Nanobody mutations against a Deinococcus LprI-like protein

The starting design was a 117-residue nanobody that set its CDR3 and neighbouring framework against a helix of the target, a Deinococcus lysozyme inhibitor LprI-like N-terminal domain-containing protein. All structures and binding outcomes here were computed, not measured.

Target sequence: MQRMLRNFTAAVLVAAGMTAGGTAQAQNNCNTPGNSFEDVYCLSKVFVKADDDLNVAYQKLLKRLSPRAQATLRRTQRAWVSARNTDCTATDSKMGDIIYIGCAVDRTTARTNFLNDRYRECISSGCQPAKLNE

Starting nanobody: QVQLQESGGGLVEAGGSLRLSCLGSGLTISYIDMGWFRQAPGKEREFVASISNSGGSTNYADSVKGRFTISRDNAKNTVYLQMSSLKPEDTAVYYCAGLTPGFNLVWGQGTQVTVSS

Computed backbone of the complex, before any changes:
């Protein structure tokens, strides 16, 4: 599990180095007709952007939370990252670790929306610490 | 943890030829489609060529059609890129890639190709 998490993270970091300056282009072009390699490469860039957006949403929310709520969010976010990696990967005896990049994009986007909803509560009617356990 | 290793890069004069190799050191390539990308300094990584797991289907970027040939030898667990009629604009780091199930790319470390004019 820990090696799978590292491999997943390392693959994302390689893709991240390749997406500088092309973030909006990458999101728009993954439906462009192309070969399977270009399509999957485009999805890798979309995932890097989605993961960056998740980290931004996470940090924004942390800044609004009490120390106790921050501790809750740090714990549940780590658990969520572990679950994303478990749910969006598989191990094959011939091909090694397999990453389902569409799974990772969808899960990451959904989590970002969850964190943004919690942030909007903090800046309007008040933070909802009990929801951080979801 | 190294699954793909490129070799065969180097310095070559315009009009010359090189053959790149990609060894599947931690990966059995006969089950997956294989390809090559390249990245010039300050530019995005771009698709060059691909070959199906059986070898029956190939694709090439327009910029390399007629000059580059991708092939595979599954018994040697190796993919090749034969580059001919090289131009200075072919200067880049060349990356081998494997398209694994789940719509993911496994990358090699890259090999430098430099074409002098």
């Amino acid at each position: 599990m820990q090696r799978m998490l590292r491999n997943f993270t390392a693959a994302v970091l390689v893709a991240a180095g390749m997406t500088a300056g092309g973030t909006a282009q990458a999101q728009n072009n993954c439906n462009t007709p192309g070969n399977s390699f270009e399509d999957v490469y485009c999805l890798s860039k979309v995932f890097v952007k989605a993961d960056d957006d998740l980290n931004v949403a996470y940090q924004k929310l942390l800044k609004r939370l009490s120390p106790r709520a921050q501790a809750t969010l740090r714990r549940t976010q780590r658990a969520w990252v572990s679950a994303r990696n478990t749910d969006c990967t598989a191990t094959d005896s011939k091909m090694g670790d397999i990453i389902y990049i569409g799974c990772a994009v969808d899960r990451t986007t959904a989590r970002t929306n969850f964190l943004n909803d919690r942030y909007r509560e903090c800046i309007s009617s008040g933070c909802q610490p009990a929801k951080l356990n979801e | 943890q190294v699954q793909l290793q490129e070799s065969g890069g180097g310095l070559v004069e315009a009009g010359g030829s090189l053959r790149l190799s990609c060894l599947g050191s931690g990966l059995t390539i006969s089950y997956i489609d294989m390809g090559w990308f390249r990245q010039a300094p300050g530019k995005e990584r771009e698709f060059v060529a691909s070959i199906s797991n059986s070898g029956g289907s190939t694709n090439y970027a327009d910029s390399v059609k007629g000059r580059f040939t991708i092939s595979r030898d599954n018994a040697k667990n190796t993919v090749y890129l034969q580059m001919s009629s090289l131009k200075p604009e072919d200067t880049a780091v060349y990356y081998c890639a494997g398209l694994t199930p789940g719509f993911n790319l496994v990358w090699g470390q890259g090999t430098q190709v430099t074409v002098s004019s």

Numbering is sequential along each chain, not by an antibody scheme, and residues are the binder's unless marked as the target's. Target F37 was surrounded by binder D33, F37, F47, S50, A97, L99 and L105. Nearby, R45 and W107 lay against target Y41, and E44 formed a salt bridge with target K45. CDR1 met a second patch at target K94 and M95.

Trial 1. S50→T + F103→Y was predicted to bind far worse than the starting design, which remained the template. S50 in CDR2 had touched target F37, and F103 in CDR3 target V40. The variant could not be placed reliably, so neither the added methyl nor the added hydroxyl could be singled out.

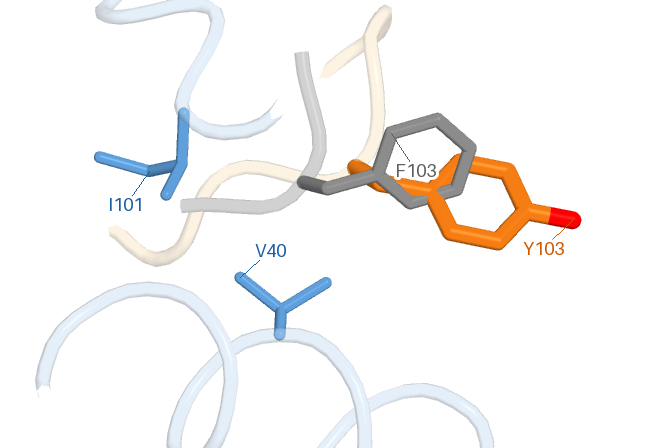
F103→Y beside target V40 and I101, with the old side chain gray, the new one orange and target residues blue. The close-ups each come from a single predicted structure, whose polar contacts are dashed; some don't hold up in repeat predictions, and the text doesn't count them.

Trial 2. L27→Y + G35→P gave a much poorer predicted binder. In CDR1, L27 had rested on target M95 and G35 had grazed target F37. No dependable complex emerged. Proline may have distorted the backbone, or tyrosine may have fitted badly beside the methionine.

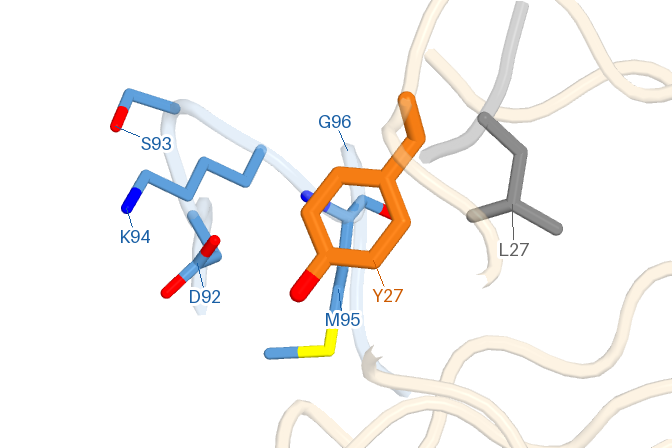
L27→Y laid onto the earlier design's pose, near target D92, K94 and M95.

Trial 3. G35→F + L99→T was predicted to impair binding severely, and left the pose uncertain. A ring replacing glycine could have crowded target F37, while threonine offered less hydrocarbon where L99 had covered target F37 and V40.

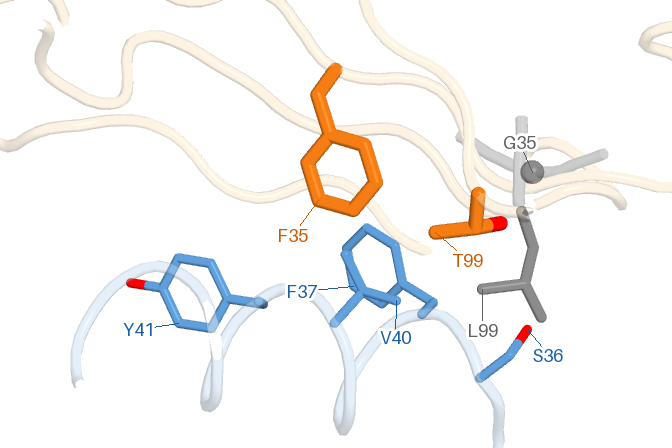
L99→T and G35→F with target F37, V40 and Y41.

Trial 4. L99→S + L105→F was predicted to bind far worse. Both CDR3 leucines had contacted target F37 and V40, and L105 also reached target Y41. Shrinking one and enlarging the other plausibly spoiled the fit to this hydrophobic helix face, though there was no trustworthy pose to inspect.

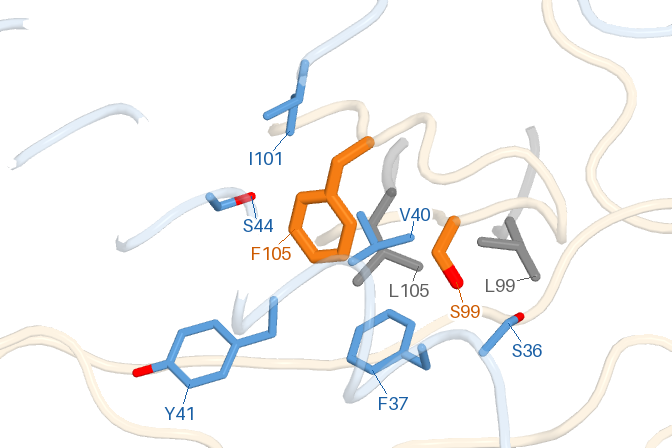
L105→F and L99→S with target F37, V40 and Y41.

Trial 5. T100→R + F103→T made a far better predicted binder and became the template. T100 had lacked a steady partner, whereas R100 lay against target M95, probably thanks to its longer reach. Position 103 exchanged target V40 for target I98 and Y100, suggesting that a smaller residue let CDR3 settle along the target strand. In the framework, Q39 gained hydrogen bonds to the backbone of target V14 and A15, while binder F37 and R45 lost contact with target Y41. Neither mutation was tested alone.

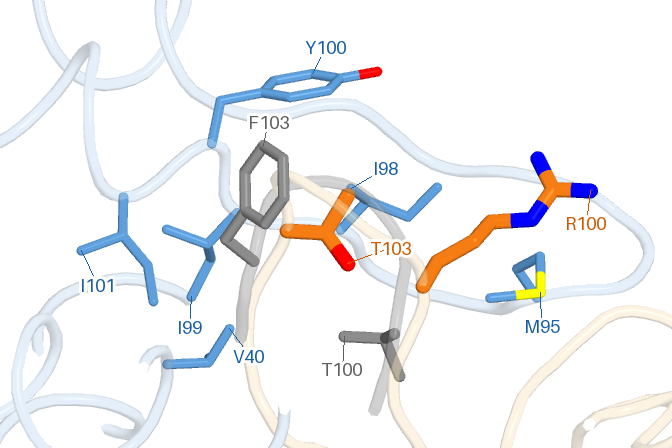
F103→T and T100→R with target V40, M95, I98 and Y100.

Trial 6. I32→V + N104→A was predicted to improve binding, and both mutations were carried forward. V32 no longer held steady contact with target M95. A104 gave up asparagine's side-chain hydrogen bond to target I99 and its contact with target I101, but still touched target F8 and I99 and kept the backbone pairing with the latter. G102 gained a backbone hydrogen bond with target I101. A small nonpolar side chain may have suited these hydrophobic surroundings and let the backbones draw closer.

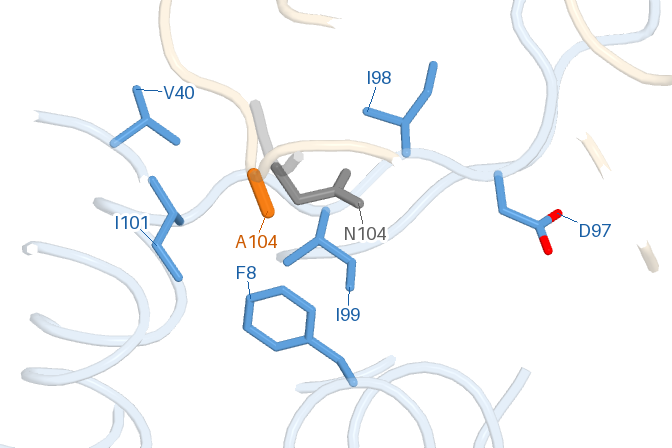
N104→A among target F8, I99 and I101.

Trial 7. G56→S + L99→R left predicted binding about the same, and the template was kept. Position 56 in CDR2 had no steady target contact either way. R99 touched target S36, F37 and V40 just as leucine had, presumably through the hydrocarbon part of its side chain.

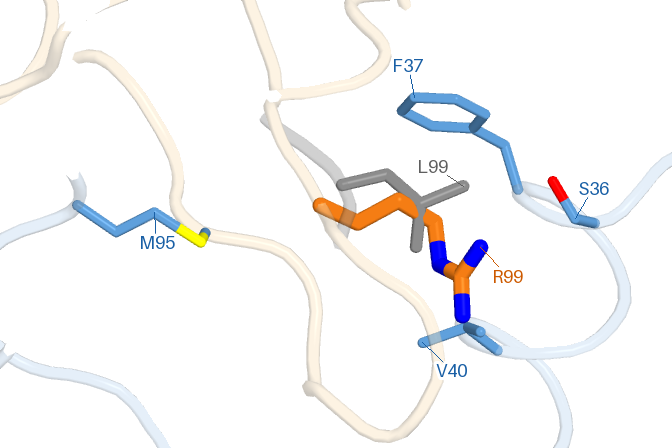
L99→R against target S36, F37 and V40.

Trial 8. G35→W + R100→K produced a much poorer predicted binder with no reliable placement. Tryptophan probably needed more room than existed beside target F37, consistent with the proline and phenylalanine variants. Lysine kept the charge of R100 but may not have reproduced its fit on target M95.

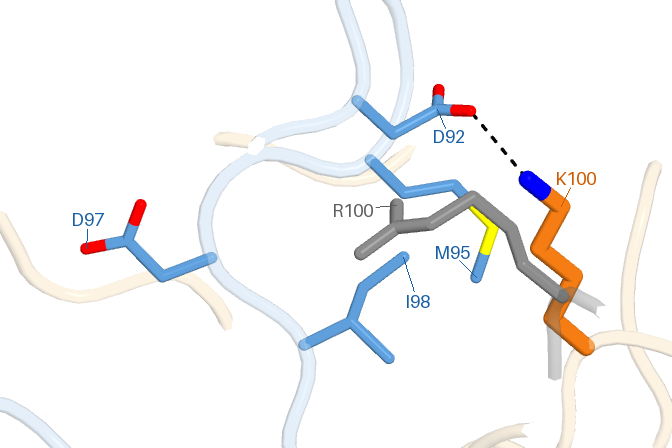
R100→K near target D92, M95 and D97.

Trial 9. Y31→F + L99→R + P101→D was predicted to bind better and became the template. F31 stayed against target K94, R99 kept target F37 and V40 but not S36, and position 101 had no steady partner before or after. T28 lost its packing against target K94. These contacts did not explain the gain.

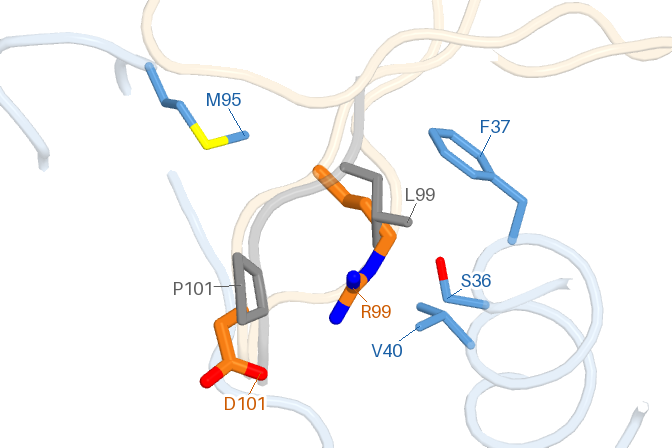
L99→R and P101→D with target S36, F37, V40 and M95.

Trial 10. R99→L + G102→N was predicted to impair binding greatly. Leucine regained target S36, and N102 kept the backbone bond with target I101. Elsewhere, R45 and W107 gained contacts, but Q3 lost its hydrogen bond to target D97 and Q39 lost those to target V14 and A15. Since leucine and arginine had performed similarly in trial 7, suspicion fell on the loss of glycine, whose flexibility may have helped seat the loop.

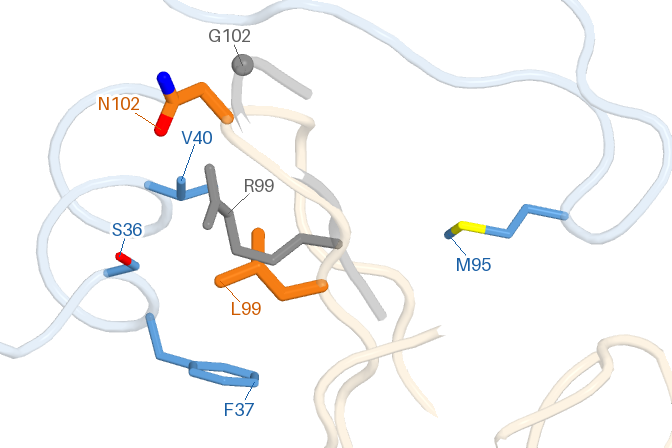
R99→L and G102→N with target S36, F37, V40 and M95.

Trial 11. F31→D + M34→Y was a far poorer predicted binder. D31 still touched target K94 but formed no salt bridge, and Y34, like methionine, only brushed target F37. Although V2 picked up target M95, L27 lost it, and Q3 lost its bonds to target M95 and D97. Position 34 usually faces the nanobody core, so tyrosine may have displaced CDR1; removing the ring at 31 could also have mattered.

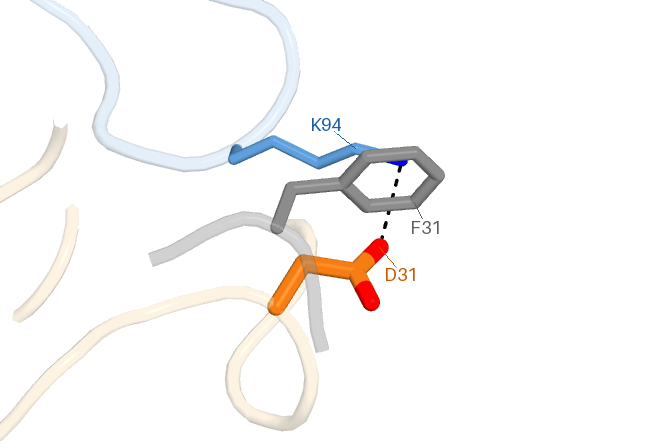
F31→D beside target K94.

Trial 12. R99→L + T103→N + A104→S was predicted to bind much worse. Leucine recovered target S36, but N103 lost target I98, and S104 lost target F8 and I101 along with the backbone bond to target I99. Q3 and Q39 also lost hydrogen bonds, while R45 and W107 gained contacts. The more polar pair at 103 and 104 seemed ill suited to the isoleucines of the target strand.

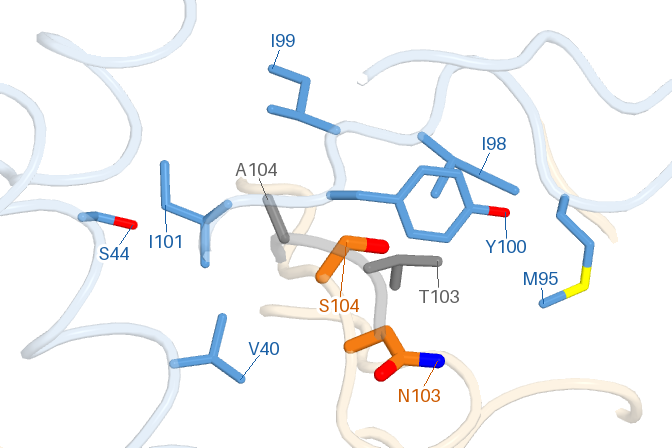
A104→S and T103→N along target I98, I99, Y100 and I101.

Trial 13. With S50→T + A104→V, predicted binding was far worse and no convincing pose remained. Both mutations put branched side chains where small ones had fitted, S50 against target F37 and A104 among target F8, I99 and I101. Crowding was plausible at either site, and S50→T had also been part of the loss in trial 1.

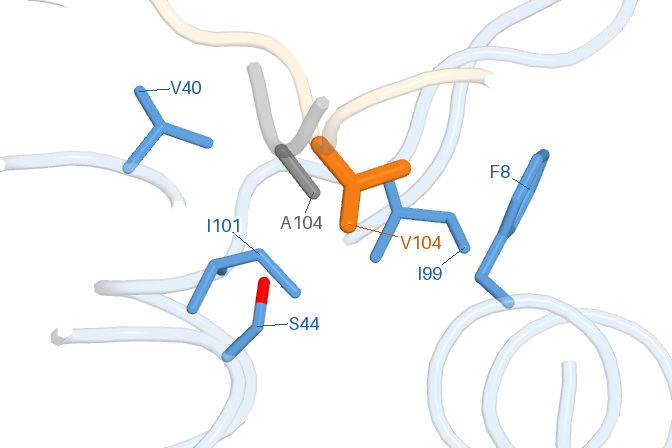
A104→V among target F8, V40, I99 and I101.

Trial 14. G102→K + T103→S + A104→S was predicted to impair binding severely. The original residues had run along target I98 to I101, held by backbone hydrogen bonds. The new contacts could not be assigned with confidence, but losing both glycine's flexibility and some nonpolar surface may have undone that pairing.

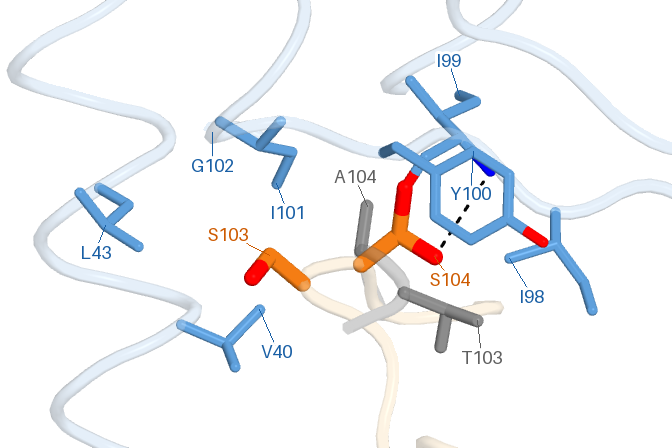
A104→S and T103→S with target I98, I99, Y100 and I101.

Trial 15. F31→Y + R99→L was a poorer predicted binder than the template. Y31 still touched target K94, T28 regained its packing there, and L99 added target S36, so the contacts offered no explanation. Because this reversed trial 9 except for D101, it suggested that F31, R99 or both had contributed to that gain.

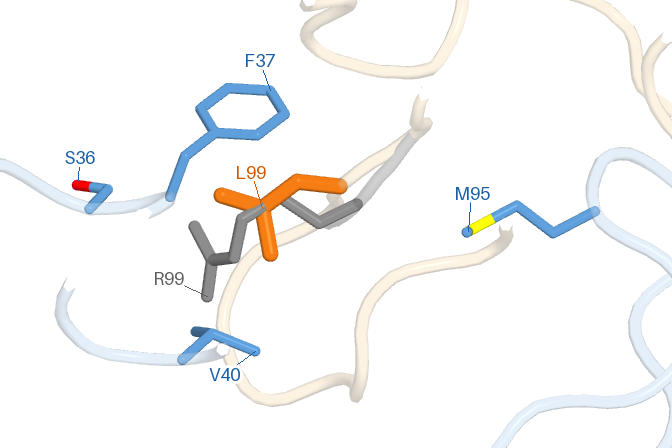
R99→L against target S36, F37 and V40.

Trial 16. S50→D + G102→I was predicted to bind far worse, and the complex was too uncertain to read. Aspartate would have put a charge beside the ring of target F37, while isoleucine may have strained the loop where G102 had bonded to target I101.

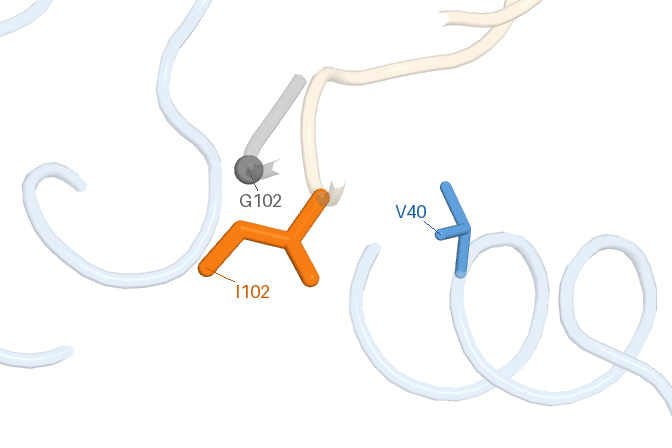
G102→I near target V40.

The best design was the template from trial 9, a far better predicted binder than the start, with a confidently modelled interface. It carried Y31→F + I32→V + L99→R + T100→R + P101→D + F103→T + N104→A.

Final nanobody: QVQLQESGGGLVEAGGSLRLSCLGSGLTISFVDMGWFRQAPGKEREFVASISNSGGSTNYADSVKGRFTISRDNAKNTVYLQMSSLKPEDTAVYYCAGRRDGTALVWGQGTQVTVSS

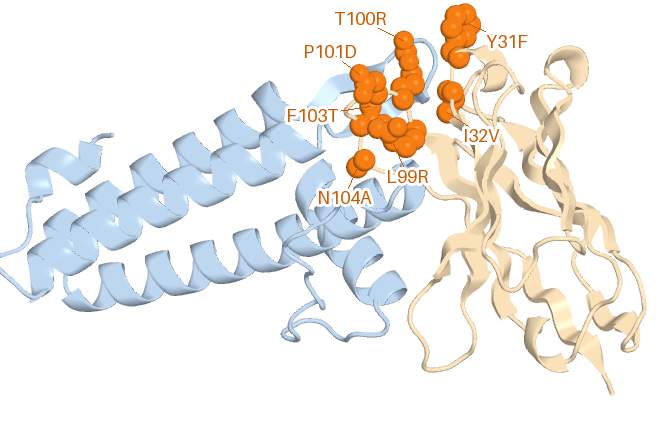
The whole final complex, with the target pale blue, the binder pale orange and side chains that differ from the start as orange spheres.

Mutations always came in groups, so preferences at single positions remain inferences. The predictions favored a close-fitting pocket around target F37, V40 and Y41, built from aromatic binder F37, F47 and W107, aliphatic L105, and small G35 and S50. Position 99 accepted leucine or arginine, both of which can lay hydrocarbon on the helix.

Along the target strand, they favored compact G102, T103 and A104, combining backbone hydrogen bonds to target I99 and I101 with modest nonpolar contacts. In the final model, the long R100 lay on target M95 and formed a salt bridge with target D92, and F31 rested on target K94. Polar framework residues held the edges, Q3 and Q39 by bonding to target backbone and E44 by pairing with target K45.

The predictions disfavored variants with bulk or proline at 35, branching or charge at 50, short polar residues at 99, replacements for glycine at 102, or serine or valine at 104.